Antibody Fv variants against a bacterial phosphotyrosine protein phosphatase

A loop tryptophan marks the site addressed on this bacterial phosphotyrosine protein phosphatase. Around it, helices present a mix of nonpolar and charged side chains to the binder, an antibody Fv.

Target sequence: MKKVLMVCSGNLDRSPTAAMVLAEMCAPMWVASAGTERWAKNKVTQELLEEADIICVMEDAHHRHIHKQFGPEHASKVVVLDVPDNYVCWDADLVRILKPKIRAALGLPTSQ

Starting design: VH: QITLKESGPTLVKPTQTLTLTCTFSGFSLSNGYVFPSWIRQPPGKALEWLASIIQGDKKAYNPSLKSRLTVTKDTSKNQVVLTMTNMDPVDTATYYCARRALGGLDYWGQGTLVTVSS VL: DIQMTQSPSSLSTSVGDRVTITCRASQDIVNDLAWYQQKPGKAPKLLIYDASILQSGVASRFSGSGSGTDFTFTISSLQPEDVATYFCQQYLGGALTFGQGTKLEIK

Numbering is sequential along each chain and follows no antibody convention. All structures, and all judgments of how a change affects binding, come from computation rather than measurement. Each candidate is made from, and compared with, the template, the best design so far.

At the start, target W90 lies against heavy-chain I54 and forms a backbone hydrogen bond with light-chain G94. Heavy-chain F35 touches target M20, and heavy-chain R100 forms a salt bridge with target E24. Light-chain L92 covers target A92, V95 and R96, while light-chain D28, N31 and D32 make polar contacts with target R96, S111 and K99, respectively.

The first candidate carries light-chain D28L + S52N, and predicted affinity falls sharply. In the template, light-chain D28 makes a backbone hydrogen bond to target R96, and light-chain S52 has no consistent contact. The candidate cannot be placed reliably on the target. Leucine retains the backbone groups, so that bond alone does not explain the result; losing a negative charge near the arginine may matter.

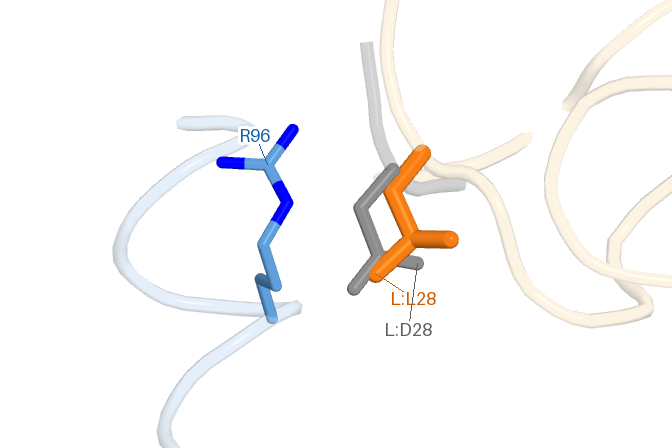
Light-chain D28L beside target R96, with the old side chain in gray, the new one in orange and the target residue in blue. Only one of the repeated predictions is pictured each time, with dashes for its possible hydrogen bonds; the text counts only contacts that most of the models share.

With heavy-chain Y33F + Q55Y, predicted binding is improved. Heavy-chain Y33 only grazes target V31, whereas phenylalanine rests against both A23 and V31. At heavy-chain position 55, in CDR-H2, a glutamine without a steady partner gives way to a tyrosine that covers target P16, A19 and M20 and hydrogen-bonds to the S33 backbone. Both rings plausibly help bury this nonpolar patch, although their contributions cannot be separated. This candidate becomes the template.

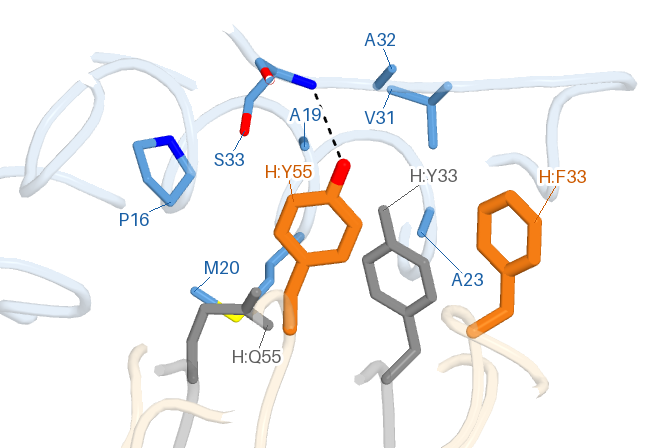
Heavy-chain Y33F + Q55Y among target P16, A19, M20, A23, V31 and S33.

Heavy-chain R100N + light-chain D28N + L92M greatly reduces predicted binding, and no dependable complex is modelled. Asparagine cannot reproduce the salt bridge from heavy-chain R100 to target E24, and may be too short to reach W90 as the arginine does. The light chain also loses a charge near target R96 and the branched leucine against A92 and V95. Any of these could contribute.

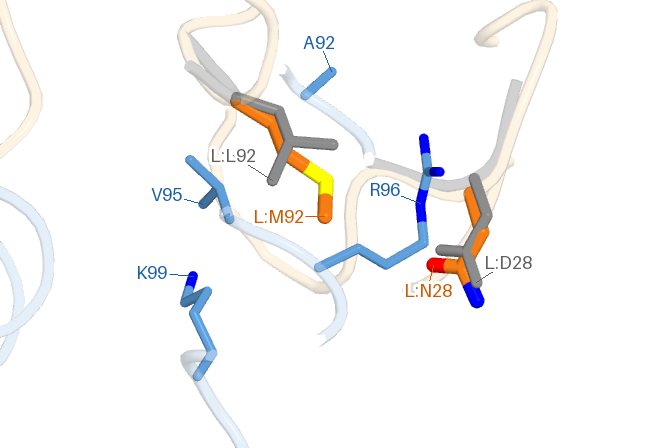
Light-chain D28N + L92M, overlaid on the template pose, near target A92, V95, R96 and K99.

For heavy-chain Y55F + light-chain G93V, predicted affinity falls steeply, and the binding orientation is uncertain. Phenylalanine lacks the hydroxyl that presumably bonds to the target S33 backbone. Light-chain G93 just brushes target W90 and V95, and valine there may crowd them or disfavor a CDR-L3 conformation open to glycine.

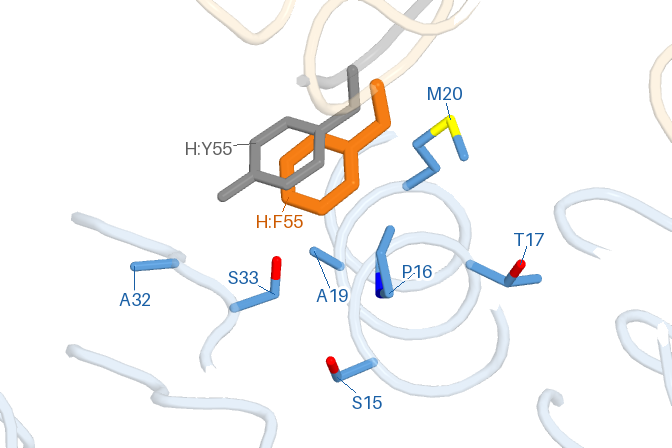
Heavy-chain Y55F, overlaid on the template pose, near target P16, A19, M20 and S33.

The next candidate combines heavy-chain F33V + Y55F + L102A, and predicted binding is reduced. The smaller heavy-chain V33 keeps target A23 but loses V31. Heavy-chain F55 still finds nonpolar partners, including target A19, M20 and W90, but has no bond to S33. Heavy-chain A102 touches target E24 instead of A27, and heavy-chain R100 leaves target W90. This milder loss, also involving Y55F, suggests that light-chain G93V contributes to the preceding result.

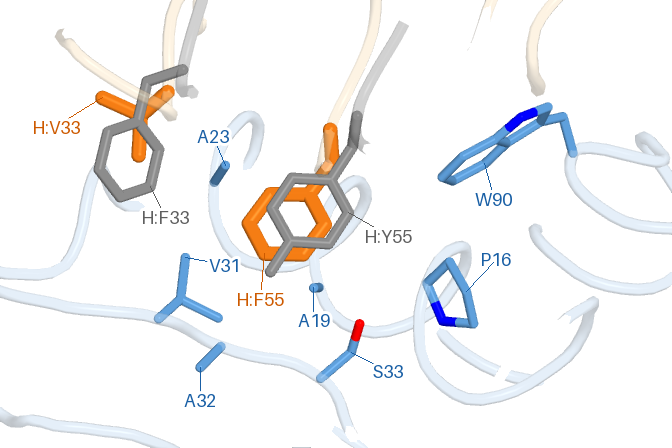
Heavy-chain F33V + Y55F with target A19, A23, V31, S33 and W90.

Heavy-chain K58Y + light-chain G93V + A95P brings a large fall in predicted affinity, with no reliable placement. Heavy-chain K58 hydrogen-bonds to the target L12 backbone and runs along L12, P16 and C89, a path that a rigid ring may not follow. Light-chain A95 has no regular partner, but proline there and valine at position 93 could distort the loop that meets target W90.

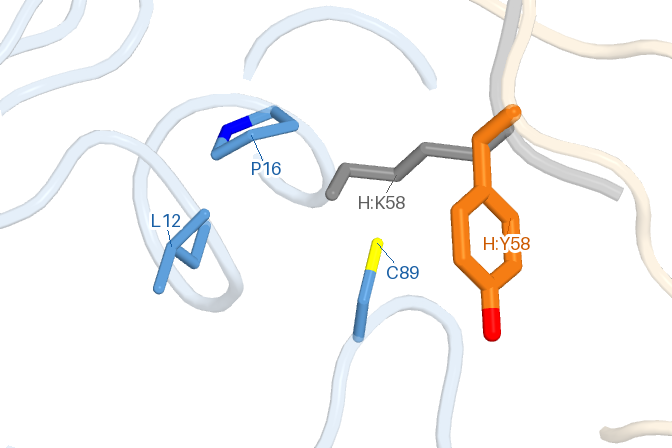
Heavy-chain K58Y, overlaid on the template pose, beside target L12, P16 and C89.

When heavy-chain F35L + R100G + L102P is introduced, predicted binding is severely reduced and the complex is poorly defined. The changes remove the ring against target M20, the arginine that engages E24 and W90, and the leucine on A27. A glycine and a proline so close together may also reshape CDR-H3.

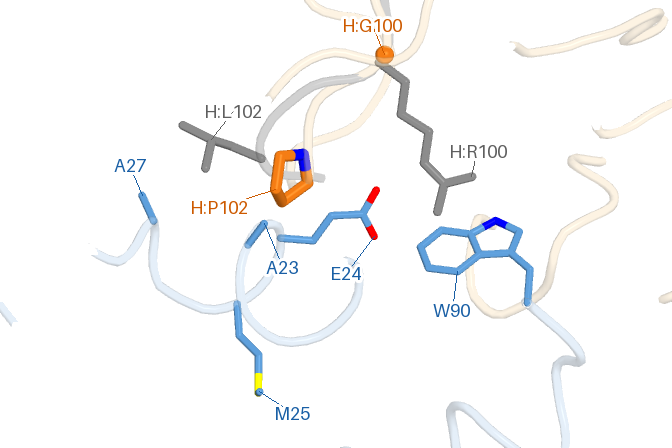
Heavy-chain R100G + L102P, overlaid on the template pose, near target E24, A27 and W90.

With heavy-chain F33L + G56Q + light-chain G94R, predicted affinity rises. Heavy-chain L33 retains target A23 and V31. Heavy-chain Q56 keeps the backbone bond to target K41, adding a hydrogen bond to N11 and packing against P16 and K41. Light-chain R94 likewise preserves its backbone bond with target W90, while lying against that residue, bonding to the C89 backbone and forming a salt bridge with D91. Elsewhere, heavy-chain Y55 gains a further bond to target S33, and heavy-chain L102 leaves target A27. The side chains replacing the glycines offer a likely explanation, though neither is tested alone. All three changes enter the template.

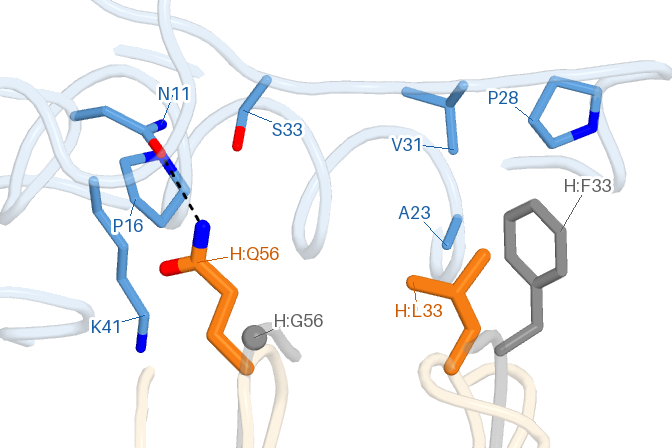
Heavy-chain F33L + G56Q with target N11, P16, A23, V31 and K41.

The single change heavy-chain G104A improves predicted binding. Neither residue holds a steady contact with the target, but the neighboring heavy-chain G103 gains a backbone hydrogen bond to target E24. Alanine allows fewer backbone conformations than glycine, so it may settle CDR-H3 into a suitable shape. The change is carried forward.

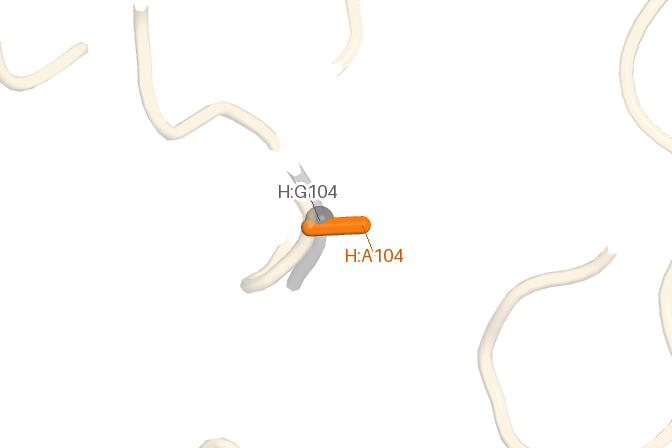
Heavy-chain G104A, with no target residue close enough to be drawn.

Combining heavy-chain Y55Q + L102P + light-chain R94G makes predicted affinity fall sharply. Heavy-chain Q55 touches target A19 and V31 and bonds to the V31 backbone, but gives up P16, M20 and S33. Light-chain G94 retains only the backbone bond with target W90. Heavy-chain Q56 also loses target N11, and heavy-chain F35 exchanges target W90 for E24. Heavy-chain P102 touches target E24, as the template's leucine now does.

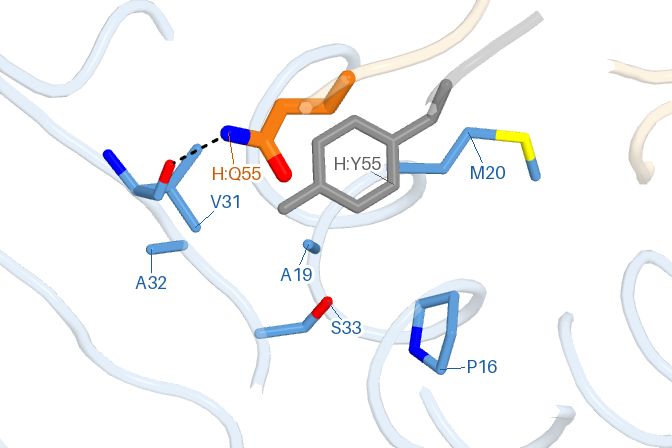
Heavy-chain Y55Q among target P16, A19, M20, V31 and S33.

With only heavy-chain Y55Q + light-chain R94G, predicted binding is reduced, though less severely. The glutamine again turns to target V31, and the arginine's bonds to target C89 and D91 disappear. The two candidates differ only by heavy-chain L102P, so the proline carries an additional cost in this background. Their similar contacts do little to explain it; strain in the CDR-H3 backbone is a possibility.

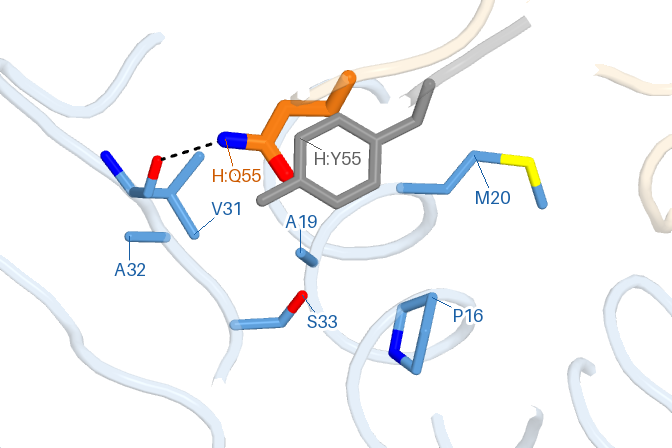
Heavy-chain Y55Q beside target P16, A19, M20, V31, A32 and S33.

Heavy-chain L33F + light-chain Q27D raises predicted affinity. The phenylalanine reaches target A19 and M20 in addition to A23 and V31. At light-chain position 27, a hydrogen bond to target R96 becomes a salt bridge. Broader nonpolar coverage and complementary charge could each help, apparently outweighing a bond lost between heavy-chain Q56 and target S33. The template takes both changes.

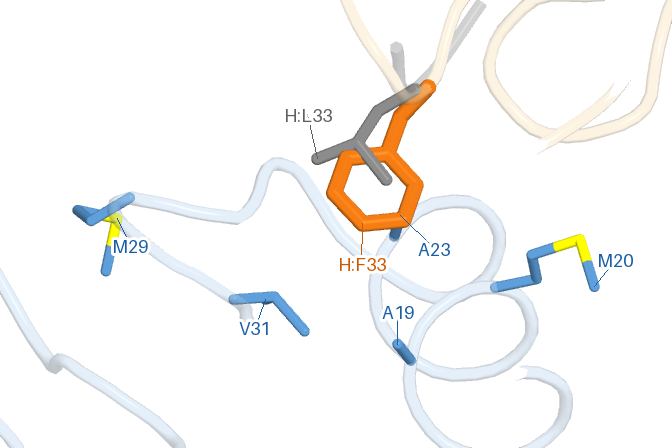
Heavy-chain L33F with target A19, M20, A23 and V31.

For heavy-chain G103Y + light-chain D28Y + G93I, predicted binding is greatly reduced, and no trustworthy arrangement emerges. Bulky residues replace a glycine whose backbone bonds to target E24 and another that skims target W90 and V95, where room may be scarce. An acidic side chain near target R96 is lost as well.

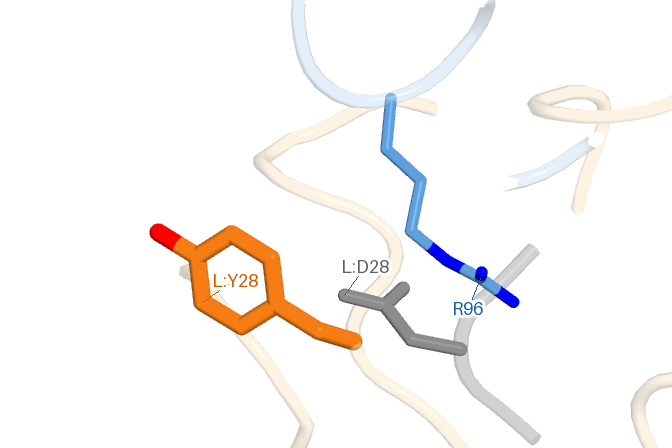
Light-chain D28Y next to target R96.

In the candidate with heavy-chain F33Y + light-chain D32L + R94I, predicted affinity falls far below that of the template, and the pose is unresolved. The nonpolar light-chain replacements cannot form the salt bridges with target K99 and D91. The tyrosine also adds a hydroxyl to the ring on target A19, M20, A23 and V31, whose side chains offer it no hydrogen bond.

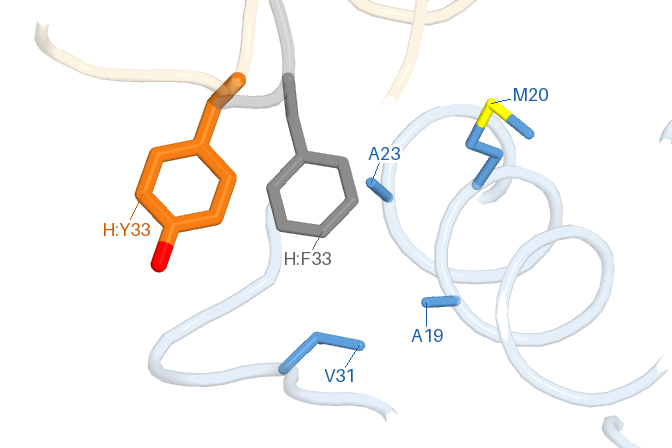
Heavy-chain F33Y, overlaid on the template pose, near target A19, M20, A23 and V31.

Heavy-chain Y55W + light-chain R94S leaves predicted binding much reduced. Heavy-chain W55 still covers target P16, A19 and M20 but makes no hydrogen bond to S33, and heavy-chain F33 loses target A19 and M20, perhaps displaced by the larger ring. Light-chain S94 stays in contact with target W90 but bonds to neither C89 nor D91. The remaining packing seems unable to compensate.

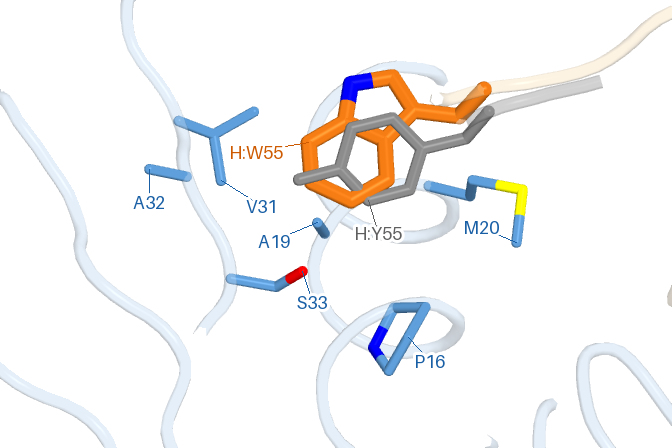
Heavy-chain Y55W among target P16, A19, M20, A32 and S33.

With heavy-chain I54L + light-chain D27M + R94T, predicted affinity falls steeply, and the Fv has no well-defined position. Methionine and threonine lack the charges that pair with target R96 and D91. Leucine is nonpolar like heavy-chain I54, but its different branching may fit less well against target M20 and W90.

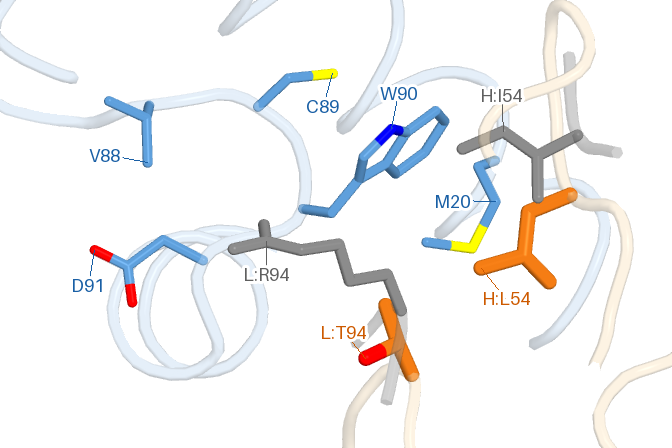
Heavy-chain I54L + light-chain R94T with target M20, C89, W90 and D91.

Light-chain N31Y leaves predicted binding essentially unchanged. The asparagine's hydrogen bond to target S111 is exchanged for one to R103 and contact with Q112, while heavy-chain Q56 regains its bond to target S33. The trade appears roughly even, and the template keeps asparagine.

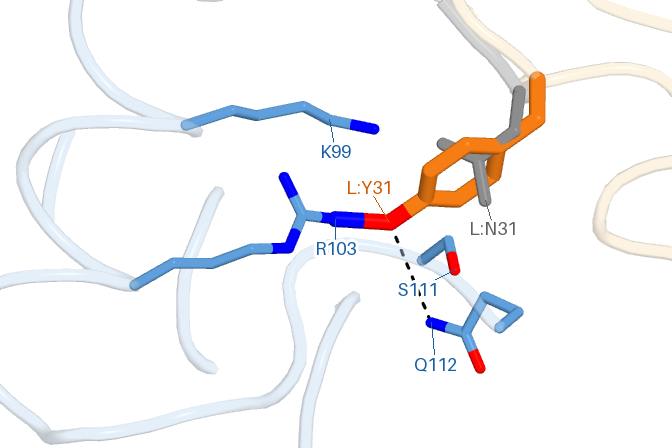
Light-chain N31Y near target K99, R103, S111 and Q112.

The best design overall carries heavy-chain Y33F + Q55Y + G56Q + G104A and light-chain Q27D + G94R. Its predicted binding is greatly improved over the start, and its interface is modelled with confidence.

Final design: VH: QITLKESGPTLVKPTQTLTLTCTFSGFSLSNGFVFPSWIRQPPGKALEWLASIIYQDKKAYNPSLKSRLTVTKDTSKNQVVLTMTNMDPVDTATYYCARRALGALDYWGQGTLVTVSS VL: DIQMTQSPSSLSTSVGDRVTITCRASDDIVNDLAWYQQKPGKAPKLLIYDASILQSGVASRFSGSGSGTDFTFTISSLQPEDVATYFCQQYLGRALTFGQGTKLEIK

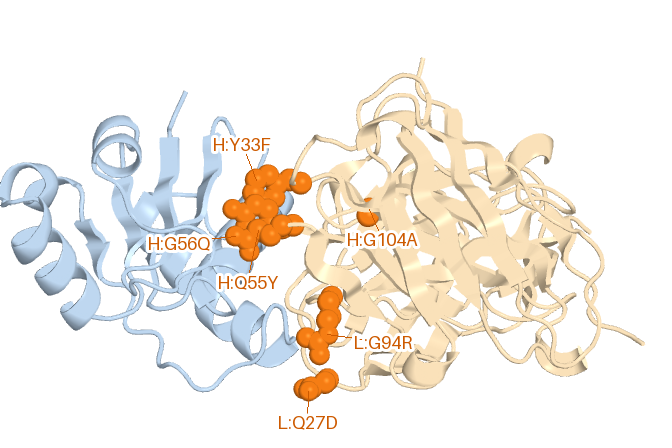
The whole final complex, with the target in pale blue, the binder in pale orange and side chains that differ from the start as orange spheres.

The predictions favor a binder that covers target P16, A19, M20, A23 and V31 with aromatic rings: phenylalanine at heavy-chain position 33, and at position 55 a tyrosine that can also bond to target S33. Nonpolar heavy-chain F35 and I54 meet target M20 and W90, while the long polar side chains of heavy-chain Q56 and K58 reach the target loop at N11 and L12. Complementary charges surround this center. Heavy-chain R100 faces target E24, light-chain R94 lies along target W90 and pairs with D91, and light-chain D27 and D32 face target R96 and K99. Light-chain L92 supplies nonpolar contact on that helix. Alanine is preferred to glycine at heavy-chain position 104, and light-chain position 31 accepts asparagine or tyrosine.

The predictions argue against removing the paired charges, replacing heavy-chain Y55 or light-chain D28, enlarging light-chain G93 or heavy-chain G103, and placing proline at heavy-chain position 102. Apart from the proline, these cautions rest on changes made in combination, so the cost of each alone remains uncertain.